The nanobody covered a largely hydrophobic surface of strands and adjoining loops, with a lysine adding a positive charge. That surface belonged to a T9SS C-terminal target domain-containing protein from Ignavibacteria.

Target sequence: MQFEFALEQNYPNPFNPVTTINFTLPNVGTTHELSQQAKLTVYNLLGQEVRTLVNEAKPAGSYQIQFDASDLPSGIYFYSLTYGNHIQTRKLALLK

Starting nanobody: EVQLQASGGGFVQPGGSLRLSCAASGSTSGVDMIGWFRQAPGKEREFVSAIDVSEDSRSYYADSVKGRFTISRDNSKNTVYLQMNSLRAEDTATYYCAPIRPRLMPRDLRYWGQGTQVTVSS

Computed backbone of the complex, before any changes:
């Protein structure tokens, strides 16, 4: 199965205080079963990391993670997924 | 590449008002929002307000300024404004405006340029 790098918009958005993030990590381009470090990080508007949701080696595939922001103030945040040389960032809105 | 210049700071008494300007020049390609941030001496930088650069121009505020500050945008002048009313001593800070480009985070948000000083004192 071929997977393409994708970071989906969180749902629900706006959210209070829990939202779901789905993402897809692409195949690492050999016949070996390879994993690369996947990092999914939440940043505030100052660019500060406020949460690390994923920081581990993961193989290609589709993944789902919940983000519980009950300890964060209402506002706009960004979540960024990196995997090898792939990076994508999206905006989420916490409305308590 | 976009260049943002903050101006309009000054001295004002508590309860007073100021309007800050953030003039944009250069390319705004990839800019999602323009934000106002501030830093008082000895304190961490903090978010103040931001506005989407889309046609709907949603506005966002830190709790500490909500109801007192209003962010707005004049597309004909490529300028974002921060109207600051009911100013308090704790609003004293250097104010910065910065582009927010999600694709370039966190690198993009760490480059603020020069700010404008706001001092609220009797």
């Amino acid at each position: 199965m071929q997977f393409e790098f994708a970071l989906e918009q969180n749902y629900p958005n706006p959210f209070n205080p829990v939202t779901t993030i789905n993402f897809t990590l692409p195949n690492v381009g050999t016949t070996h079963e390879l994993s690369q470090q996947a990092k999914l990080t939440v940043y505030n508007l100052l660019g500060q990391e406020v949460r690390t949701l994923v920081n581990e080696a993961k193989p290609a595939g589709s993944y789902q993670i919940q983000f519980d922001a009950s300890d964060l103030p209402s506002g706009i945040y960004f979540y960024s997924l990196t995997y090898g040389n792939h990076i994508q960032t999206r905006k989420l809105a916490l409305l308590k | 590449e976009v260049q943002l210049q903050a101006s309009g700071g000054g001295f004002v008494q508590p309860g007073g008002s100021l309007r800050l300007s953030c003039a944009a020049s250069g390319s705004t390609s990839g800019v999602d929002m323009i934000g106002w941030f501030r830093q008082a001496p000895g304190k961490e930088r903090e978010f103040v307000s931001a506005i989407d650069v889309s046609e709907d121009s949603r506005s966002y505020y830190a709790d500490s300024v909500k109801g007192r500050f209003t962010i707005s945008r004049d597309n004909s002048k490529n300028t974002v404004y921060l109207q600051m009313n009911s100013l308090r001593a704790e609003d004293t800070a250097t104010y910065y405006c910065a582009p927010i480009r999600p694709r370039l985070m966190p690198r993009d948000l760490r480059y603020w340029g020069q700010g404008t000083q706001v001092t609220v004192s009797s």

All structures were predicted, and the changes in binding came from a computational model's assessment of them, not from measurement. Residues are numbered sequentially along each chain, not by an antibody scheme.

At the start, the binder's framework residues F37, F47 and W112 gathered around the target's loop residues L45 and L46, while binder Y60 rested on target I76. CDR3 covered target Y43, L45, F78 and T89. The binder's D32 and D52 each formed a salt bridge with target K91.

## Design 1: P102V

P102V, in CDR3, was predicted to strengthen binding and became the working design. Proline had rested against target F78 and T89, with a backbone hydrogen bond to T89. Valine kept both packing contacts and reached target R90, although that hydrogen bond was lost, as was the salt bridge from binder D32 to target K91. Valine favors an extended backbone and may have fitted better along this target strand.

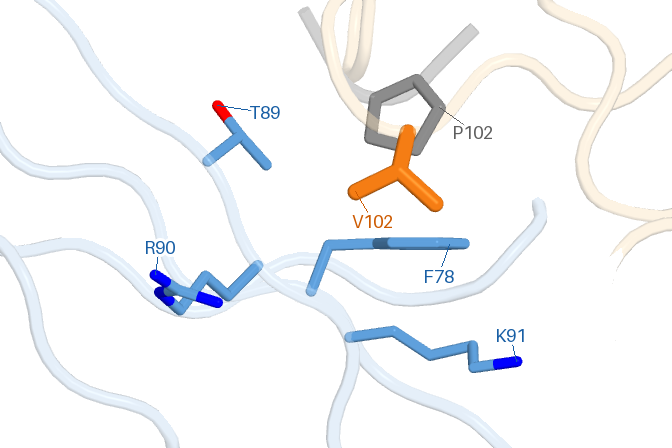
P102V with target F78, T89, R90 and K91, showing the old side chain in gray, the new one in orange and the target's residues in blue. In every panel, a dashed line is a polar contact in that particular model; the text goes by what most predictions agree on, which may be fewer bonds.

## Design 2: M105F

The CDR3 edit M105F scored level with the working design and was not kept. Methionine had touched target F78, whereas the larger phenylalanine also met Y43, N44, L45 and G47. A wider footprint alone brought no predicted gain.

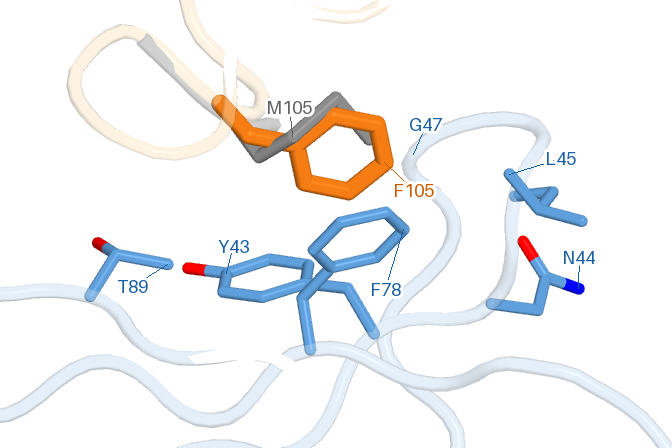
M105F with target Y43, N44, L45, G47, F78 and T89.

## Design 3: D52E

In CDR2, D52E was predicted to be tolerated, leaving the working design as it was. Glutamate made the same salt bridge to target K91 as aspartate, suggesting that the flexible lysine could pair with an acid of either length.

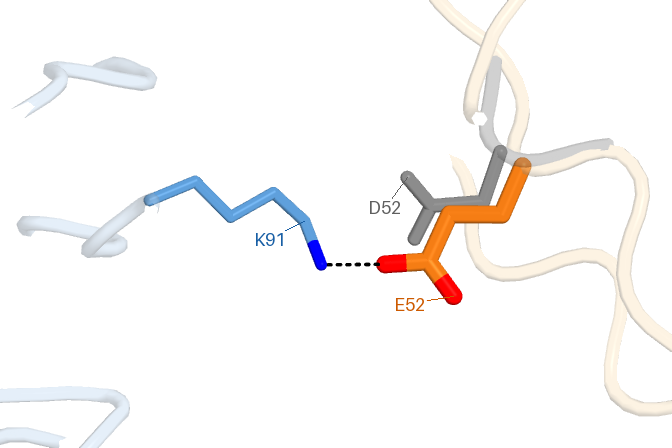
D52E with target K91.

## Design 4: D52E and M105F

Combining D52E and M105F left the ranking about the same. The acid still paired with target K91, and the ring again spread from target F78 to Y43 and the neighboring loop. Two individually neutral edits stayed neutral together, and the pair was set aside.

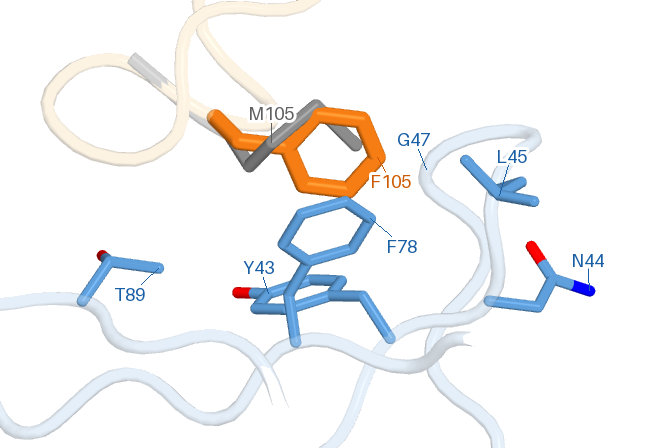
The M105F edit of the pair, with target Y43, L45, G47 and F78.

## Design 5: S57G

S57G, in CDR2, was expected neither to help nor to hurt, and was not carried forward. Neither serine nor the more flexible glycine made lasting contact with the target. Elsewhere, binder Y60 gained target G75 while binder F37 lost target L45, possibly an even exchange.

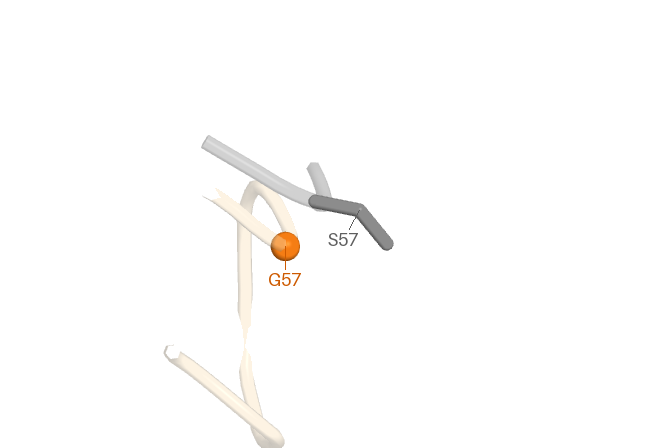
S57G, with no target residue near enough to draw.

## Design 6: D56S

The neighboring edit D56S also scored about the same as the working design, which retained its aspartate. Neither side chain steadily engaged the target, so removing the charge presumably cost little.

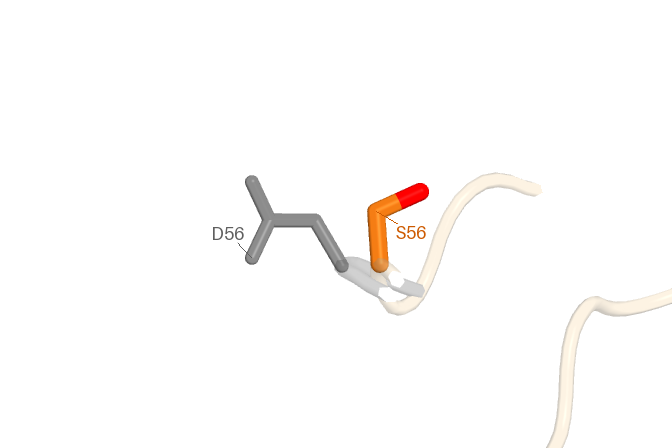
D56S, with no target residue close enough to show.

## Design 7: R103N

With R103N in CDR3, predicted binding hardly moved, and the edit was dropped. Arginine had only grazed target T89, and the shorter, uncharged asparagine did likewise. This position seemed peripheral to the interface.

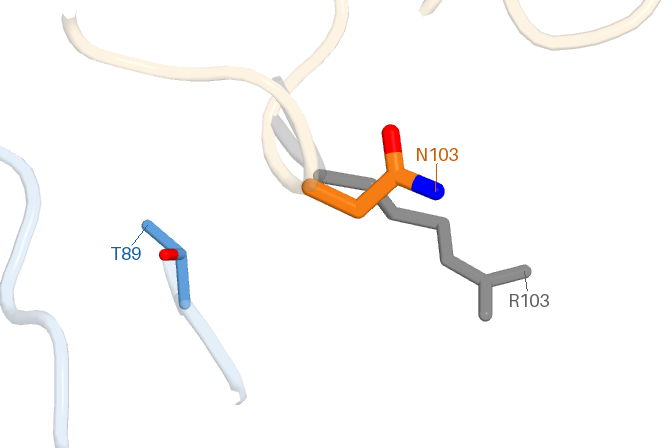
R103N with target T89.

## Design 8: L109Y

L109Y, further along CDR3, ranked alongside the working design and did not replace it. Leucine had leaned on target L46, but tyrosine found no steady partner, and binder F37 lost its contact with target L45. These losses carried no evident penalty, suggesting that the leucine's contact was dispensable.

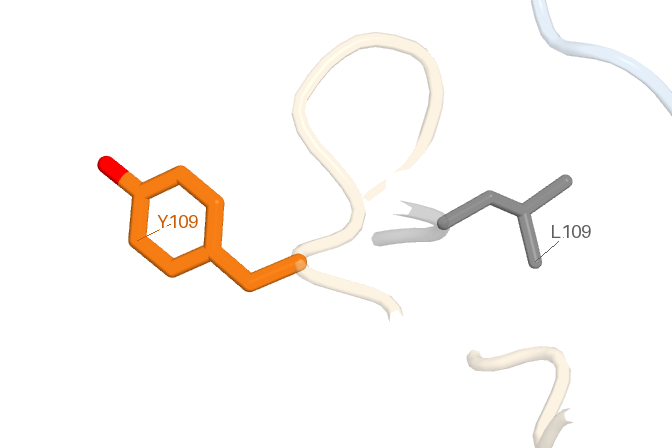
L109Y with the old binder overlaid on the new pose and no target residue near enough to draw.

## Design 9: L109F

At the same position, L109F was predicted to be tolerated without benefit, so leucine stayed. Phenylalanine preserved the contact with target L46, exchanging one hydrophobic partner for another. The two aromatic variants thus fared alike whether or not they touched the target.

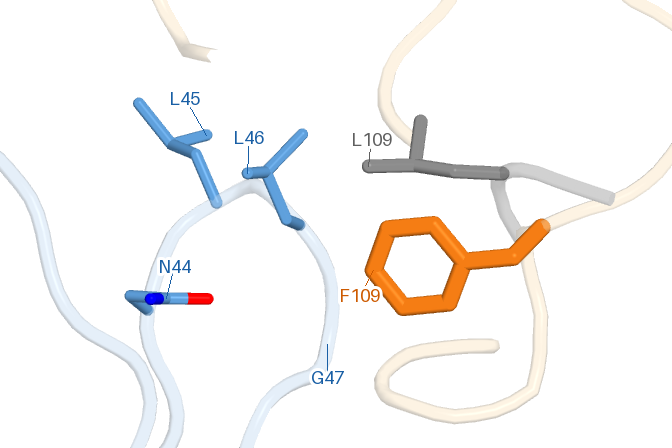
L109F with target N44, L45, L46 and G47.

## Design 10: M105I

M105I made no appreciable difference to the ranking and was not adopted. The branched isoleucine kept methionine's contact with target F78, added Y43 and formed a backbone hydrogen bond to T89. Meanwhile binder P106 lost its contact with target G47, which may have offset those additions.

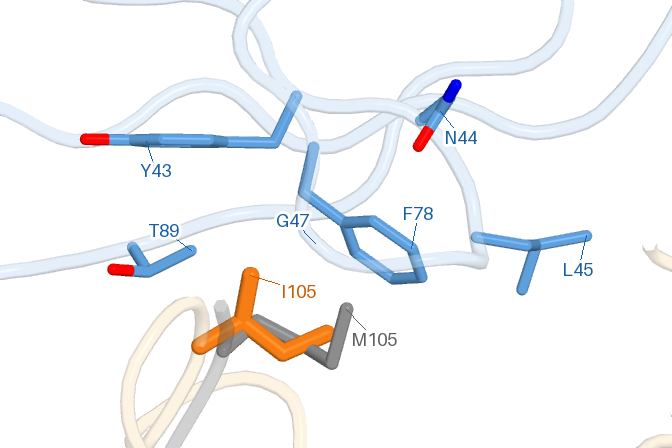
M105I with target Y43, G47, F78 and T89.

## Design 11: M33D

The CDR1 edit M33D scored on a par with the working design and was left behind. Methionine had lain against target I76, whereas aspartate met target K91 and formed a salt bridge. Binder R58 also gained target P14, and binder Y60 gained target A93. The new charge pair may only have repaid the lost hydrophobic contact and the cost of drawing an acid out of water.

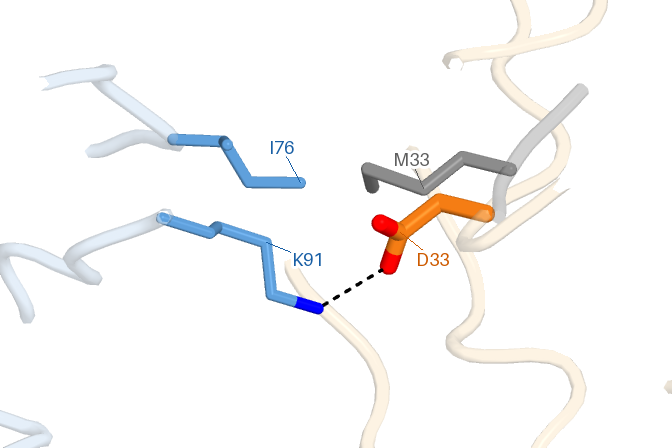
M33D with target I76 and K91.

## Design 12: E55R and L109Y

E55R in CDR2, paired with L109Y, was predicted to leave binding essentially unchanged, and neither edit was kept. Binder position 55 had no lasting target contact with either charge. As when L109Y was made alone, the contact with target L46 disappeared, as did that between binder F37 and target L45. Reversing the charge therefore appeared to matter little.

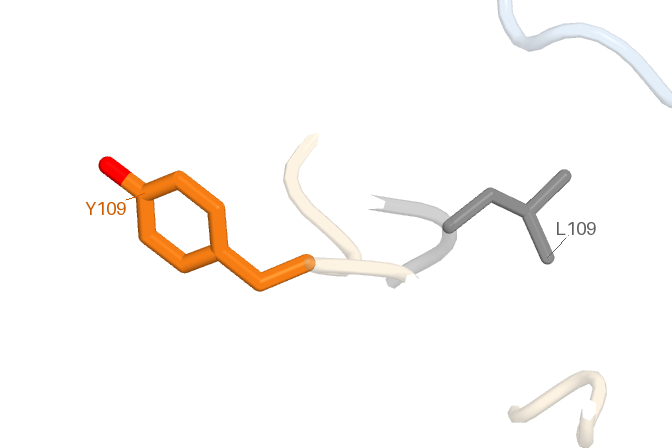
The L109Y edit of the pair, with the old binder overlaid on the new pose and no target residue close enough to show.

## Design 13: M33V and M105F

Together, M33V and M105F ranked better, and both joined P102V in the working design. Valine preserved methionine's contact with target I76, while phenylalanine extended from target F78 to Y43, L45 and G47. Binder S54 gained a hydrogen bond to target K91, and binder R58 and Y60 picked up target L95 and G75, respectively. Binder P106 lost target Y43 and G47.

Because M105F alone had been neutral, M33V appeared necessary for the gain, perhaps because a smaller side chain let CDR2 settle closer. Valine was never tried alone, so whether it needed the phenylalanine remained unknown.

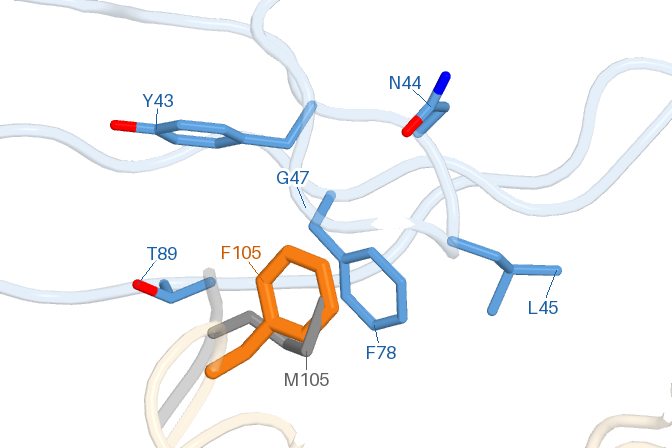
M105F, made alongside M33V, with target Y43, L45, G47 and F78.

## Design 14: D52G

D52G was predicted to weaken binding and was discarded. Glycine lost the salt bridge to target K91 and made no steady contact of its own, and binder S54 lost its hydrogen bond to the same lysine. Binder D56 formed a replacement bridge, apparently an insufficient one. Since glutamate had been tolerated earlier, an acid at position 52 seemed to matter, although glycine's flexibility could also have contributed.

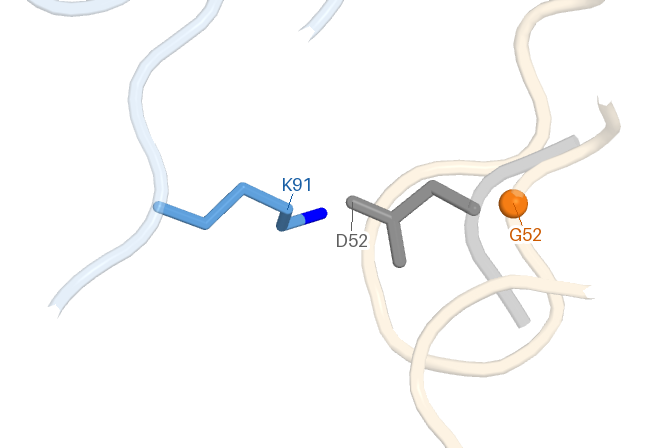
D52G with target K91.

## Design 15: L109Q

L109Q scored above the working design and was carried forward. Glutamine gave up leucine's contact with target L46 without finding a stable partner. Elsewhere, binder A50 met target L45, binder P106 regained target Y43, and the backbone of binder F105 hydrogen-bonded to target T89. Binder V33 and F105 lost their packing against target I76 and Y43, respectively.

Releasing target L46 could not by itself explain the gain, because tyrosine had done so without benefit in an earlier working design. A flexible polar residue may have let CDR3 settle differently, but the contacts left the cause uncertain.

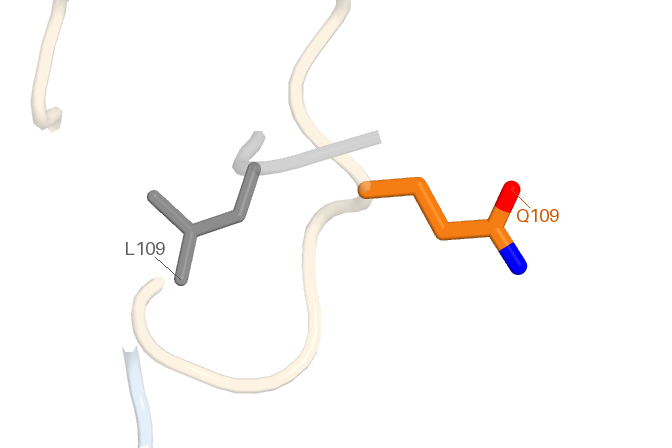
L109Q with the old binder superimposed on the new pose and no target residue near enough to draw.

## Design 16: V33L

V33L, in CDR1, ranked far worse, so valine remained. Valine had only brushed target L45, I76, F78 and K91, whereas the longer leucine pressed against K91. Three other contacts vanished: binder A50 with target L45, binder S54 with target K91, and binder R58 with target L95. Leucine's forked end may have wedged the surfaces apart. Size alone was an incomplete explanation, since earlier designs had accommodated the long but flexible methionine, and also aspartate, which is forked but could pair with the lysine.

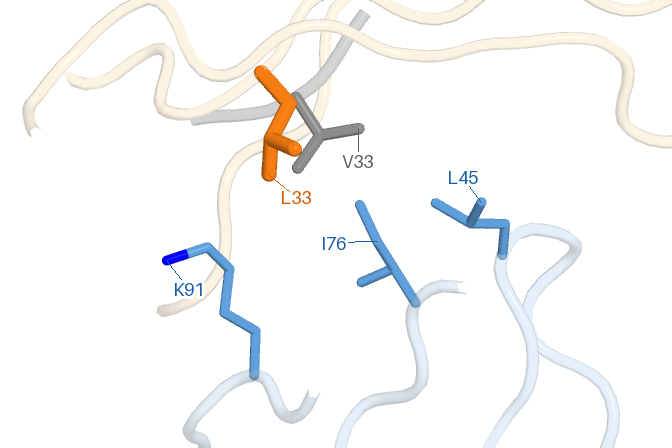
V33L with target L45, I76 and K91.

## What this target wants from a binder

The best design was design 15, carrying M33V, P102V, M105F and L109Q. It ranked far better than the start, and its interface was predicted with confidence.

Final nanobody: EVQLQASGGGFVQPGGSLRLSCAASGSTSGVDVIGWFRQAPGKEREFVSAIDVSEDSRSYYADSVKGRFTISRDNSKNTVYLQMNSLRAEDTATYYCAPIRVRLFPRDQRYWGQGTQVTVSS

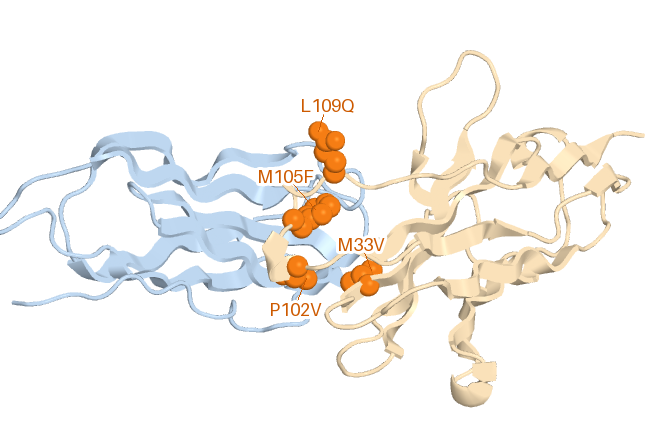
The whole final complex, with the target in pale blue, the binder in pale orange and side chains that differ from the start as orange spheres.

The predictions favored hydrophobic cover for target L45, L46 and F78, supplied by binder F37, F47, A50, I100, V102 and F105, with binder Y60 over target G75, I76, A93 and L95. They also favored acidic and polar partners for target K91: an acid at binder position 52, joined in the final design by S54 and E55.

On the binder, the preferred choices were valine at 102 along the target strand, compact valine at 33 together with phenylalanine at 105, and polar glutamine at 109. The edits to avoid were leucine at 33 and glycine at 52. Extra contacts at 105 alone, aromatic rings at 109 and the substitutions tried at 55, 56, 57 and 103 offered no predicted advantage.